The target is an archaeal 5-formyltetrahydrofolate cyclo-ligase.

Target sequence: MKENLRKHFLEKRNALQEKQIQDWSRIIRANLESLPEFQRARSCMVFVSKGSEVFTHDLIQENLTRKRISVPATTKAHIIPAVINYFDELKEGMFGILEPRKIVEMDKEDIDLVIVPGIAFDETGNRLGYGKGYYDKFLKLVGCPKIALSFEMQIAEEVPRHSNDVKMDIIVTEQRVIKPGR

Starting minibinder: SPEEEFERVAREFDAVLEEAGRVYEEGGEEGQREHAEYFDRRLEPAFKAVKRAERALKRARAQ

Backbone model:
């Protein structure tokens, strides 16, 4: 079941040493920034990493002078892309997730790229999320590329698929770039 | 032309970002924070102009 798979991959990711997370995330960032899809985007929604996730804070900070950046903010069971202008406007929220205190929404049609988190992915582009469905709902509302950041150890042989799940267009790990359907 | 308008507004947006980059290079995050409201007031209209021109160009090329 999905919940057992979530537990398995979370335990694996949470066992990573901090240095490993940082070293692999640096490589993942370099791979992401080499993509034409990233280079062309004038705006980008980027998740703000927490815990053992691929580290995105430097990615966000260093791209604030290159792109219009938004980050997810949670409101009443959905996420909205909240524009930020400097990293330090992000403050720890109720669940320990950094988000801006003043929320200025970026229009969904103006988002050129979404950088997507997850617990596991497979090579066909399926994503196993944290179980709330927030990203699945949001990603259906945007037409731009969806790029997942993942450690290679989070790549599963198969992620269970529901008919309404949104596939990733690109998955970037510290070892490779996966482009499903190409 | 739609192409010329898009290029004009894209250059304006890029110029504001370049200016923000110089402020960051000189003052780091503190400089960025001290100038955030100024750059937001310039970036948001410039960004929206790029997106409007992009849509207009796409419409023109579809005809």

All structures and all gains or losses in binding described here are computed predictions, and none has been checked by measurement.

## Position 32

What does Q32T do to the starting design? The binder's Q32, on helix 2, hydrogen-bonds to the target's Q61 and rests against its Y86.

Predicted binding is reduced. T32 only grazes Y86, and the binder's R33 loses the target's Y86 and D88, although other binder residues move up to Y86. Threonine is probably too short to make glutamine's hydrogen bond. The starting design remains the running best.

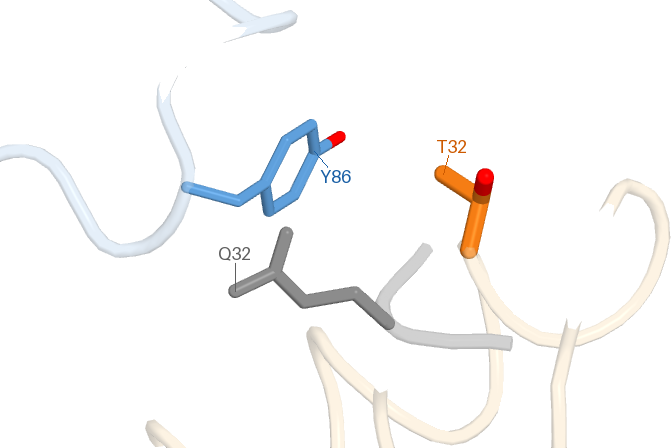
Q32T near the target's Y86, with the old binder laid onto the new pose, the old side chain gray, the new one orange and target residues blue. Only one of the repeated predictions is pictured each time, with dashes for its possible hydrogen bonds; the description keeps to bonds found in a majority of the models.

## Position 13

How does F13H fare? F13, on the binder's helix 1, lies against the target's R42.

This mutant scores below the running best. H13 sits against the target's R68 instead, the binder's D14 pairs with R42, and its D40 and R33 lose their salt bridges. A smaller, more polar ring may cover an arginine side chain less well than phenylalanine does.

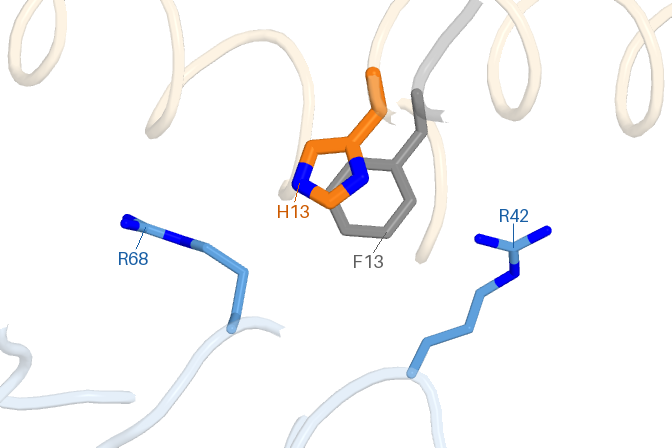
F13H with the target's R42 and R68.

## Positions 20 and 55

What happens with A20P/R55K? In helix 1 the binder's A20 just brushes the target's T65, while in helix 2 its R55 forms a salt bridge with the target's D110.

The modelled interaction gets weaker. P20 has no lasting contact, and K55 merely skims the target's E109. Proline lacks the backbone NH that a helix needs, so it is a plausible cause, but the two changes are not tested separately.

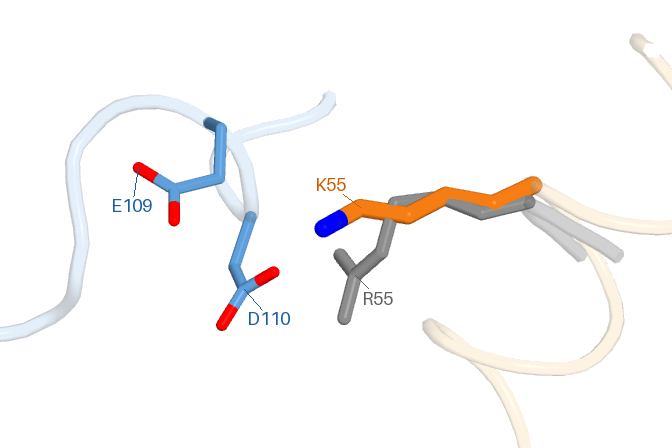
R55K with the target's E109 and D110.

## Position 48

Does K48R make a difference? The binder's K48, on helix 2, forms salt bridges with the target's D107 and D110.

Predicted binding is essentially unchanged. R48 keeps the bridge to D107 but not the one to D110. Either positive side chain seems to serve beside this acidic patch. With no clear gain, K48 stays.

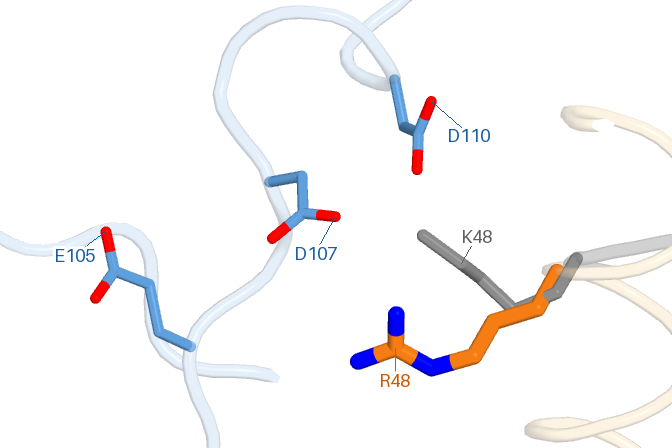
K48R with the target's E105, D107 and D110.

## Positions 29 and 55

Where does E29D/R55L leave the design? The binder's E29, on helix 2, touches the target's Q61 and sits near the like-charged D88, while its R55 pairs with the target's D110.

It ranks worse than the running best. Neither D29 nor L55 holds a contact, and the binder's R33 and D40 lose their salt bridges. Aspartate may be too short to reach Q61, though its share of the loss cannot be separated from that of R55L.

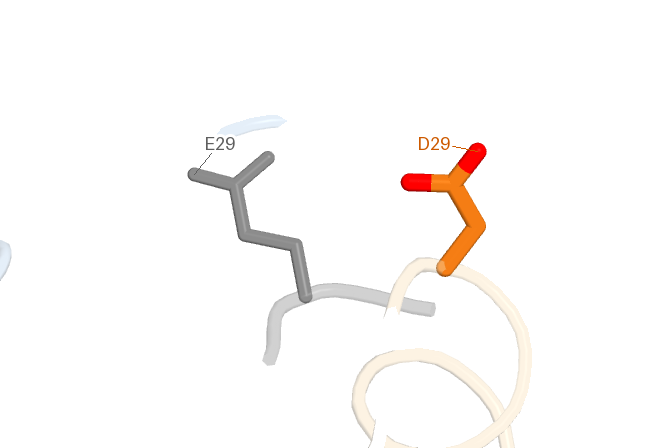
E29D, with the old binder laid onto the new pose and no target residue near enough to draw.

## Positions 13 and 33

What comes of F13Y/R33Q? The binder's F13 rests on the target's R42, and its R33, on helix 2, lies against the target's Y86 and pairs with D88.

The pair is predicted to be harmful. Y13 moves to the target's R68, as histidine did, and Q33 makes no steady contact. The binder's D40 again loses its bridge to R68. A polar ring at 13 may disturb that neighborhood, but the shorter side chain at 33 could equally be responsible.

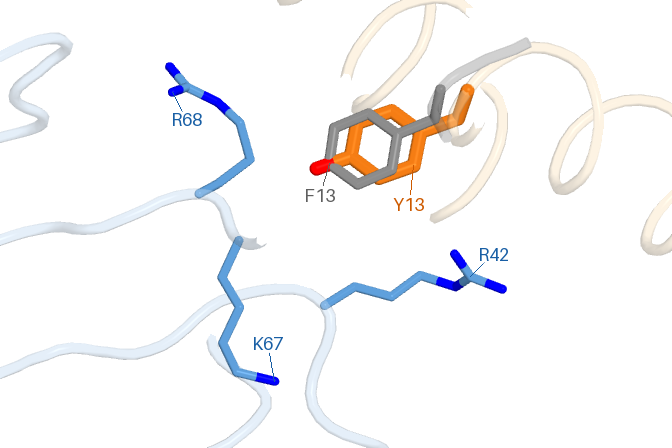
F13Y with the target's R42, K67 and R68.

## Positions 40 and 43

What is the effect of D40T/L43D, both in the middle of helix 2? The binder's D40 forms a salt bridge with the target's R68 and hydrogen-bonds to its N85. The binder's L43 packs against R68.

Predicted binding is greatly reduced. T40 hardly reaches N85, and D43 hardly reaches R68. An aspartate beside an arginine looks attractive, but leucine probably covers the nonpolar stem of that side chain, which a short acid cannot do. The lost hydrogen bond at 40 may add to the cost.

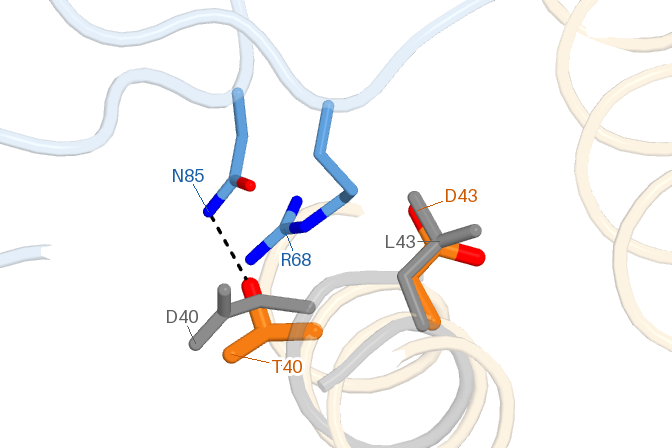
D40T/L43D with the target's R68 and N85.

## Positions 25 and 40

How does E25R/D40N compare? The binder's E25, on helix 1, has no regular contact with the target, whereas its D40 engages the target's R68 and N85.

Predicted binding is improved, and this mutant becomes the running best. N40 hydrogen-bonds to both R68 and N85, R25 stays clear of the target, and the binder's D14 gains a salt bridge with the target's R42. Asparagine keeps aspartate's shape and can both donate and accept hydrogen bonds, which may suit this spot. A negative charge is apparently not required here, although neither change can be credited alone.

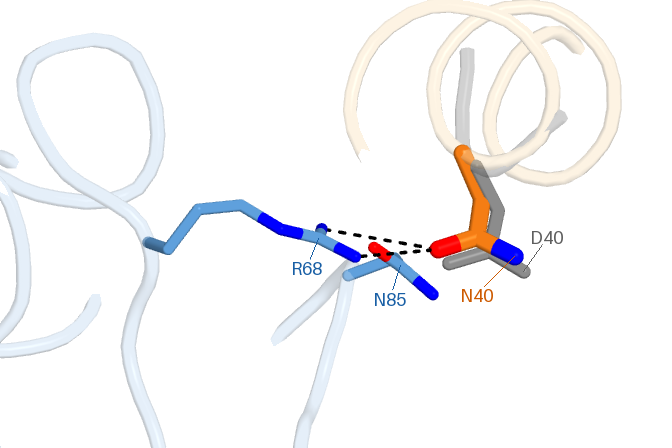
D40N with the target's R68 and N85.

## Position 17

What follows when L17V is added to the new running best? L17, on the binder's helix 1, nestles against the target's loop residues T65 and R66.

The modelled interaction gets much weaker. V17 touches only R66, and the binder's Y24, E29 and Q32 all let go of the target's Q61. Leucine's extra reach probably seats helix 1 on the loop and so keeps the contacts farther along in place.

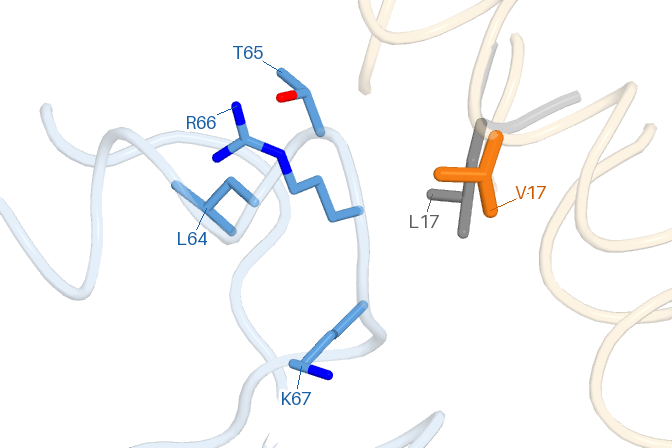
L17V with the target's L64, T65, R66 and K67.

## Position 31

What about G31A? The binder's G31 lies in helix 2 and makes no steady contact with the target.

The mutant scores above the running best and replaces it, carrying E25R/D40N forward. A31 does not engage the target either, so contacts do not explain the gain. Alanine favors a helix more than glycine does and may steady the binder's fold.

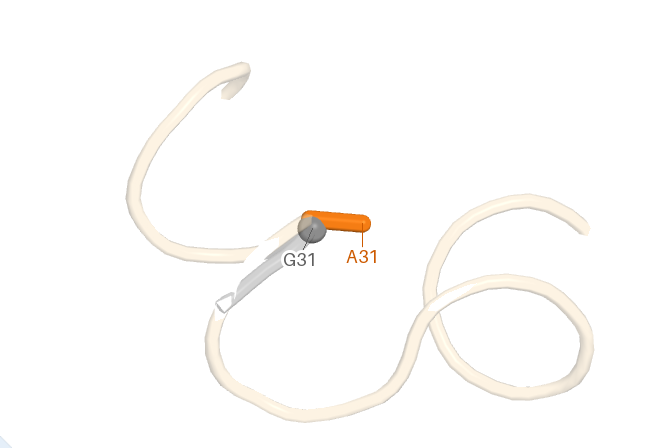
G31A, with no target residue close enough to show.

## Position 43

What does L43F bring? The binder's L43 sits against the target's R68.

It ranks far worse. F43 still lies on R68, but the binder's Y24 loses a hydrogen bond that it makes to the target's E62 in the running best. The local contacts explain little. The rigid, bulkier ring may fit less well than leucine and nudge the binder out of position.

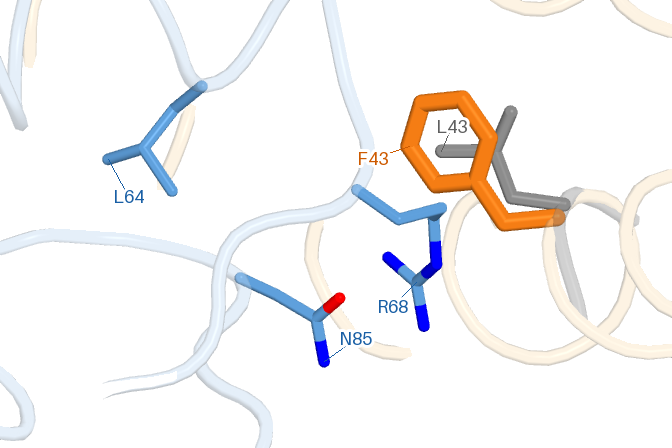
L43F with the target's L64, R68 and N85.

## Positions 24 and 43

How does the design respond to Y24K/L43E? The binder's Y24, on helix 1, packs against the target's Q61 and hydrogen-bonds to its E62, while the binder's L43 covers the target's R68.

Predicted binding falls sharply, and the binder shifts on the target. K24 hydrogen-bonds to the backbone of the target's L64 and touches its N85 and Y86, while E43 scarcely meets R68 or N85. The binder's E29 and Q32 lose the target's Q61. Both changes swap a packing side chain for a charged one, and either could unseat the binder.

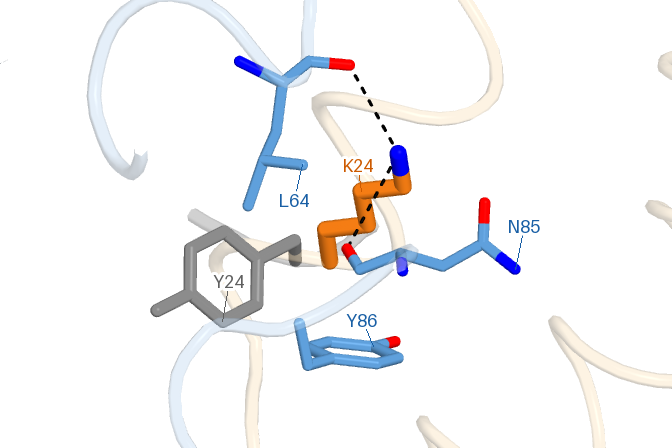
Y24K near the target's L64, N85 and Y86, with the old binder laid onto the new pose.

## Positions 33 and 43

What results from R33W/L43H? In the running best, the binder's R33 rests on the target's Y86 and its L43 on the target's R68.

This mutant scores far below the running best. W33 touches the target's Y86 and D88, and H43 keeps R68 while hydrogen-bonding to the target's N85. However, the binder's N40 loses its hydrogen bond to R68, and its Y24 and E29 leave the target's Q61. As with phenylalanine, a ring at 43 may fit poorly, though tryptophan could also contribute.

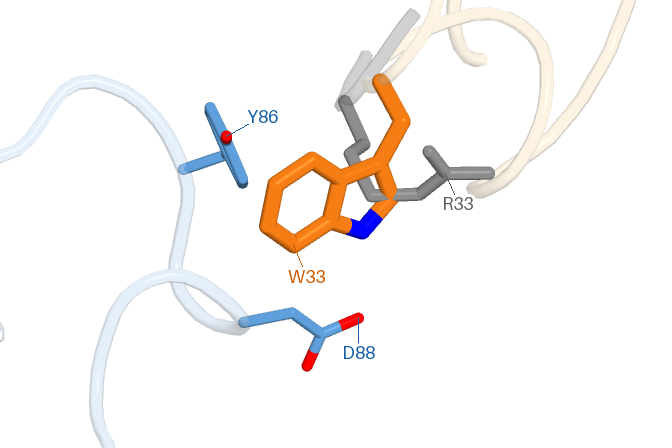
R33W with the target's Y86 and D88.

## Position 47

What does F47V do? F47, on the binder's helix 2, spans the target's S43, R68 and D110.

The change is predicted to be very harmful. V47 keeps R68 and D110 but no longer reaches S43, and the binder's distant Y24 loses the target's Q61 and E62. The broad ring probably fills a space that valine cannot, helping to set the angle of the whole binder.

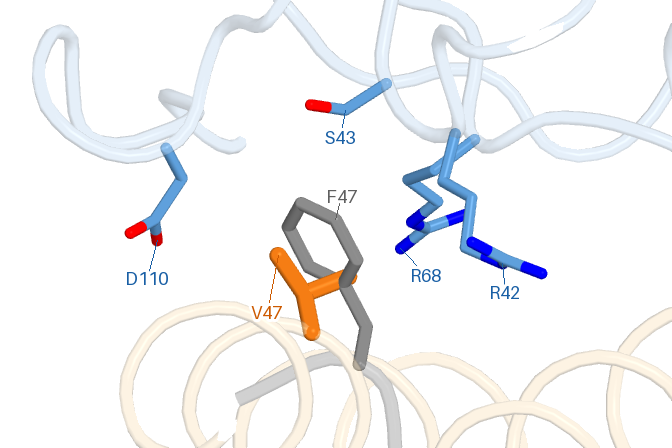
F47V with the target's R42, S43, R68 and D110.

## Positions 21 and 48

How does G21F/K48E turn out? The binder's G21, on helix 1, lightly touches the target's T65, and its K48 pairs with the target's D107 and D110.

The modelled interaction becomes far weaker. F21 packs on T65, E48 has no stable partner, and the binder's Y24 and E29 come away from the target's Q61. Glutamate is likely repelled by the acidic patch, and a large ring may prop helix 1 away from the loop. Their separate effects are unknown.

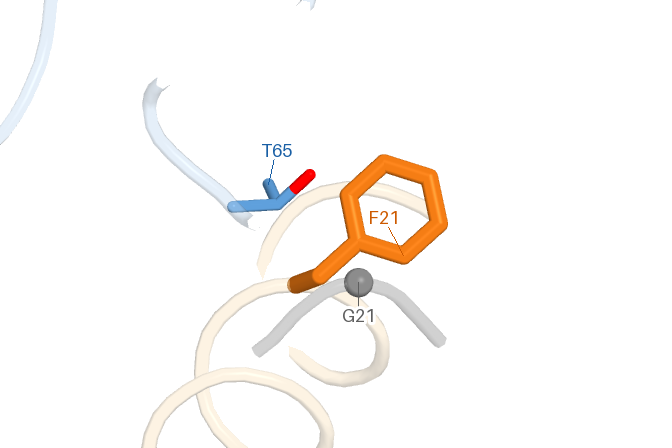
G21F with the target's T65.

## Position 55

Does R55G matter? In the running best, the binder's R55 forms salt bridges with the target's E109 and D110.

The change is predicted to be harmless but brings no clear gain, so R55 stays. G55 makes no lasting contact. These bridges at the edge of the interface probably add little, which suggests that A20P and E29D were the costlier changes in the earlier mutants involving this position.

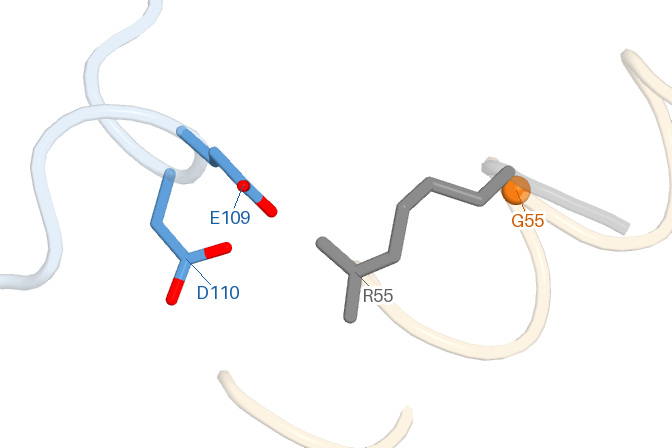
R55G with the target's E109 and D110.

## The overall best

The best design carries E25R/G31A/D40N. It ranks far better than the start in predicted binding, and its interface is modelled with confidence.

Final sequence: SPEEEFERVAREFDAVLEEAGRVYREGGEEAQREHAEYFNRRLEPAFKAVKRAERALKRARAQ

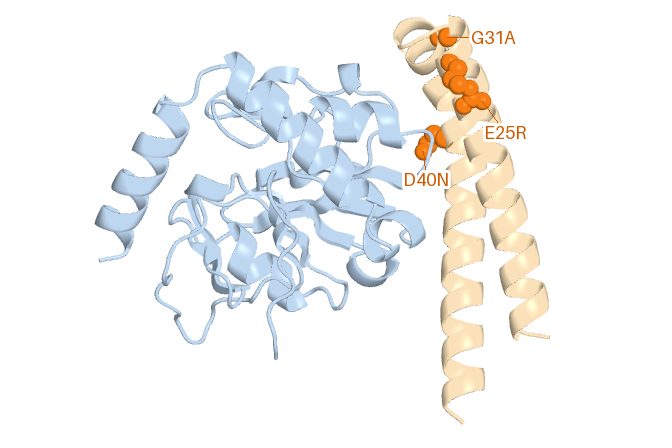
The final complex, with the target pale blue, the binder pale orange and the side chains that differ from the start as orange spheres.

## What this target wants from a binder

The predictions favor well-fitted nonpolar side chains at the heart of the interface: binder L17 on the target's T65 and R66, L43 on its R68, and F47 across its S43, R68 and D110. Valine at 17 or 47, or phenylalanine at 43, is predicted to cost a great deal. Binder F13, beside the target's R42 and R68, is preferred over histidine.

Around this core, the predictions favor a long hydrogen-bonding side chain, binder Q32, for the target's Q61, and a positive residue at binder position 48 for the target's acidic patch around D107. Evidence from paired changes also supports binder N40 for the target's R68 and N85, Y24 for its Q61 and E62, and retaining E29 and R33. Away from the target, alanine is favored over glycine at binder position 31, while the salt bridges from 55 appear dispensable.

The models argue against shortening the core side chains and, less directly, against polar residues at 43, an acid at 48, and proline or bulk where helix 1 passes the target's T65.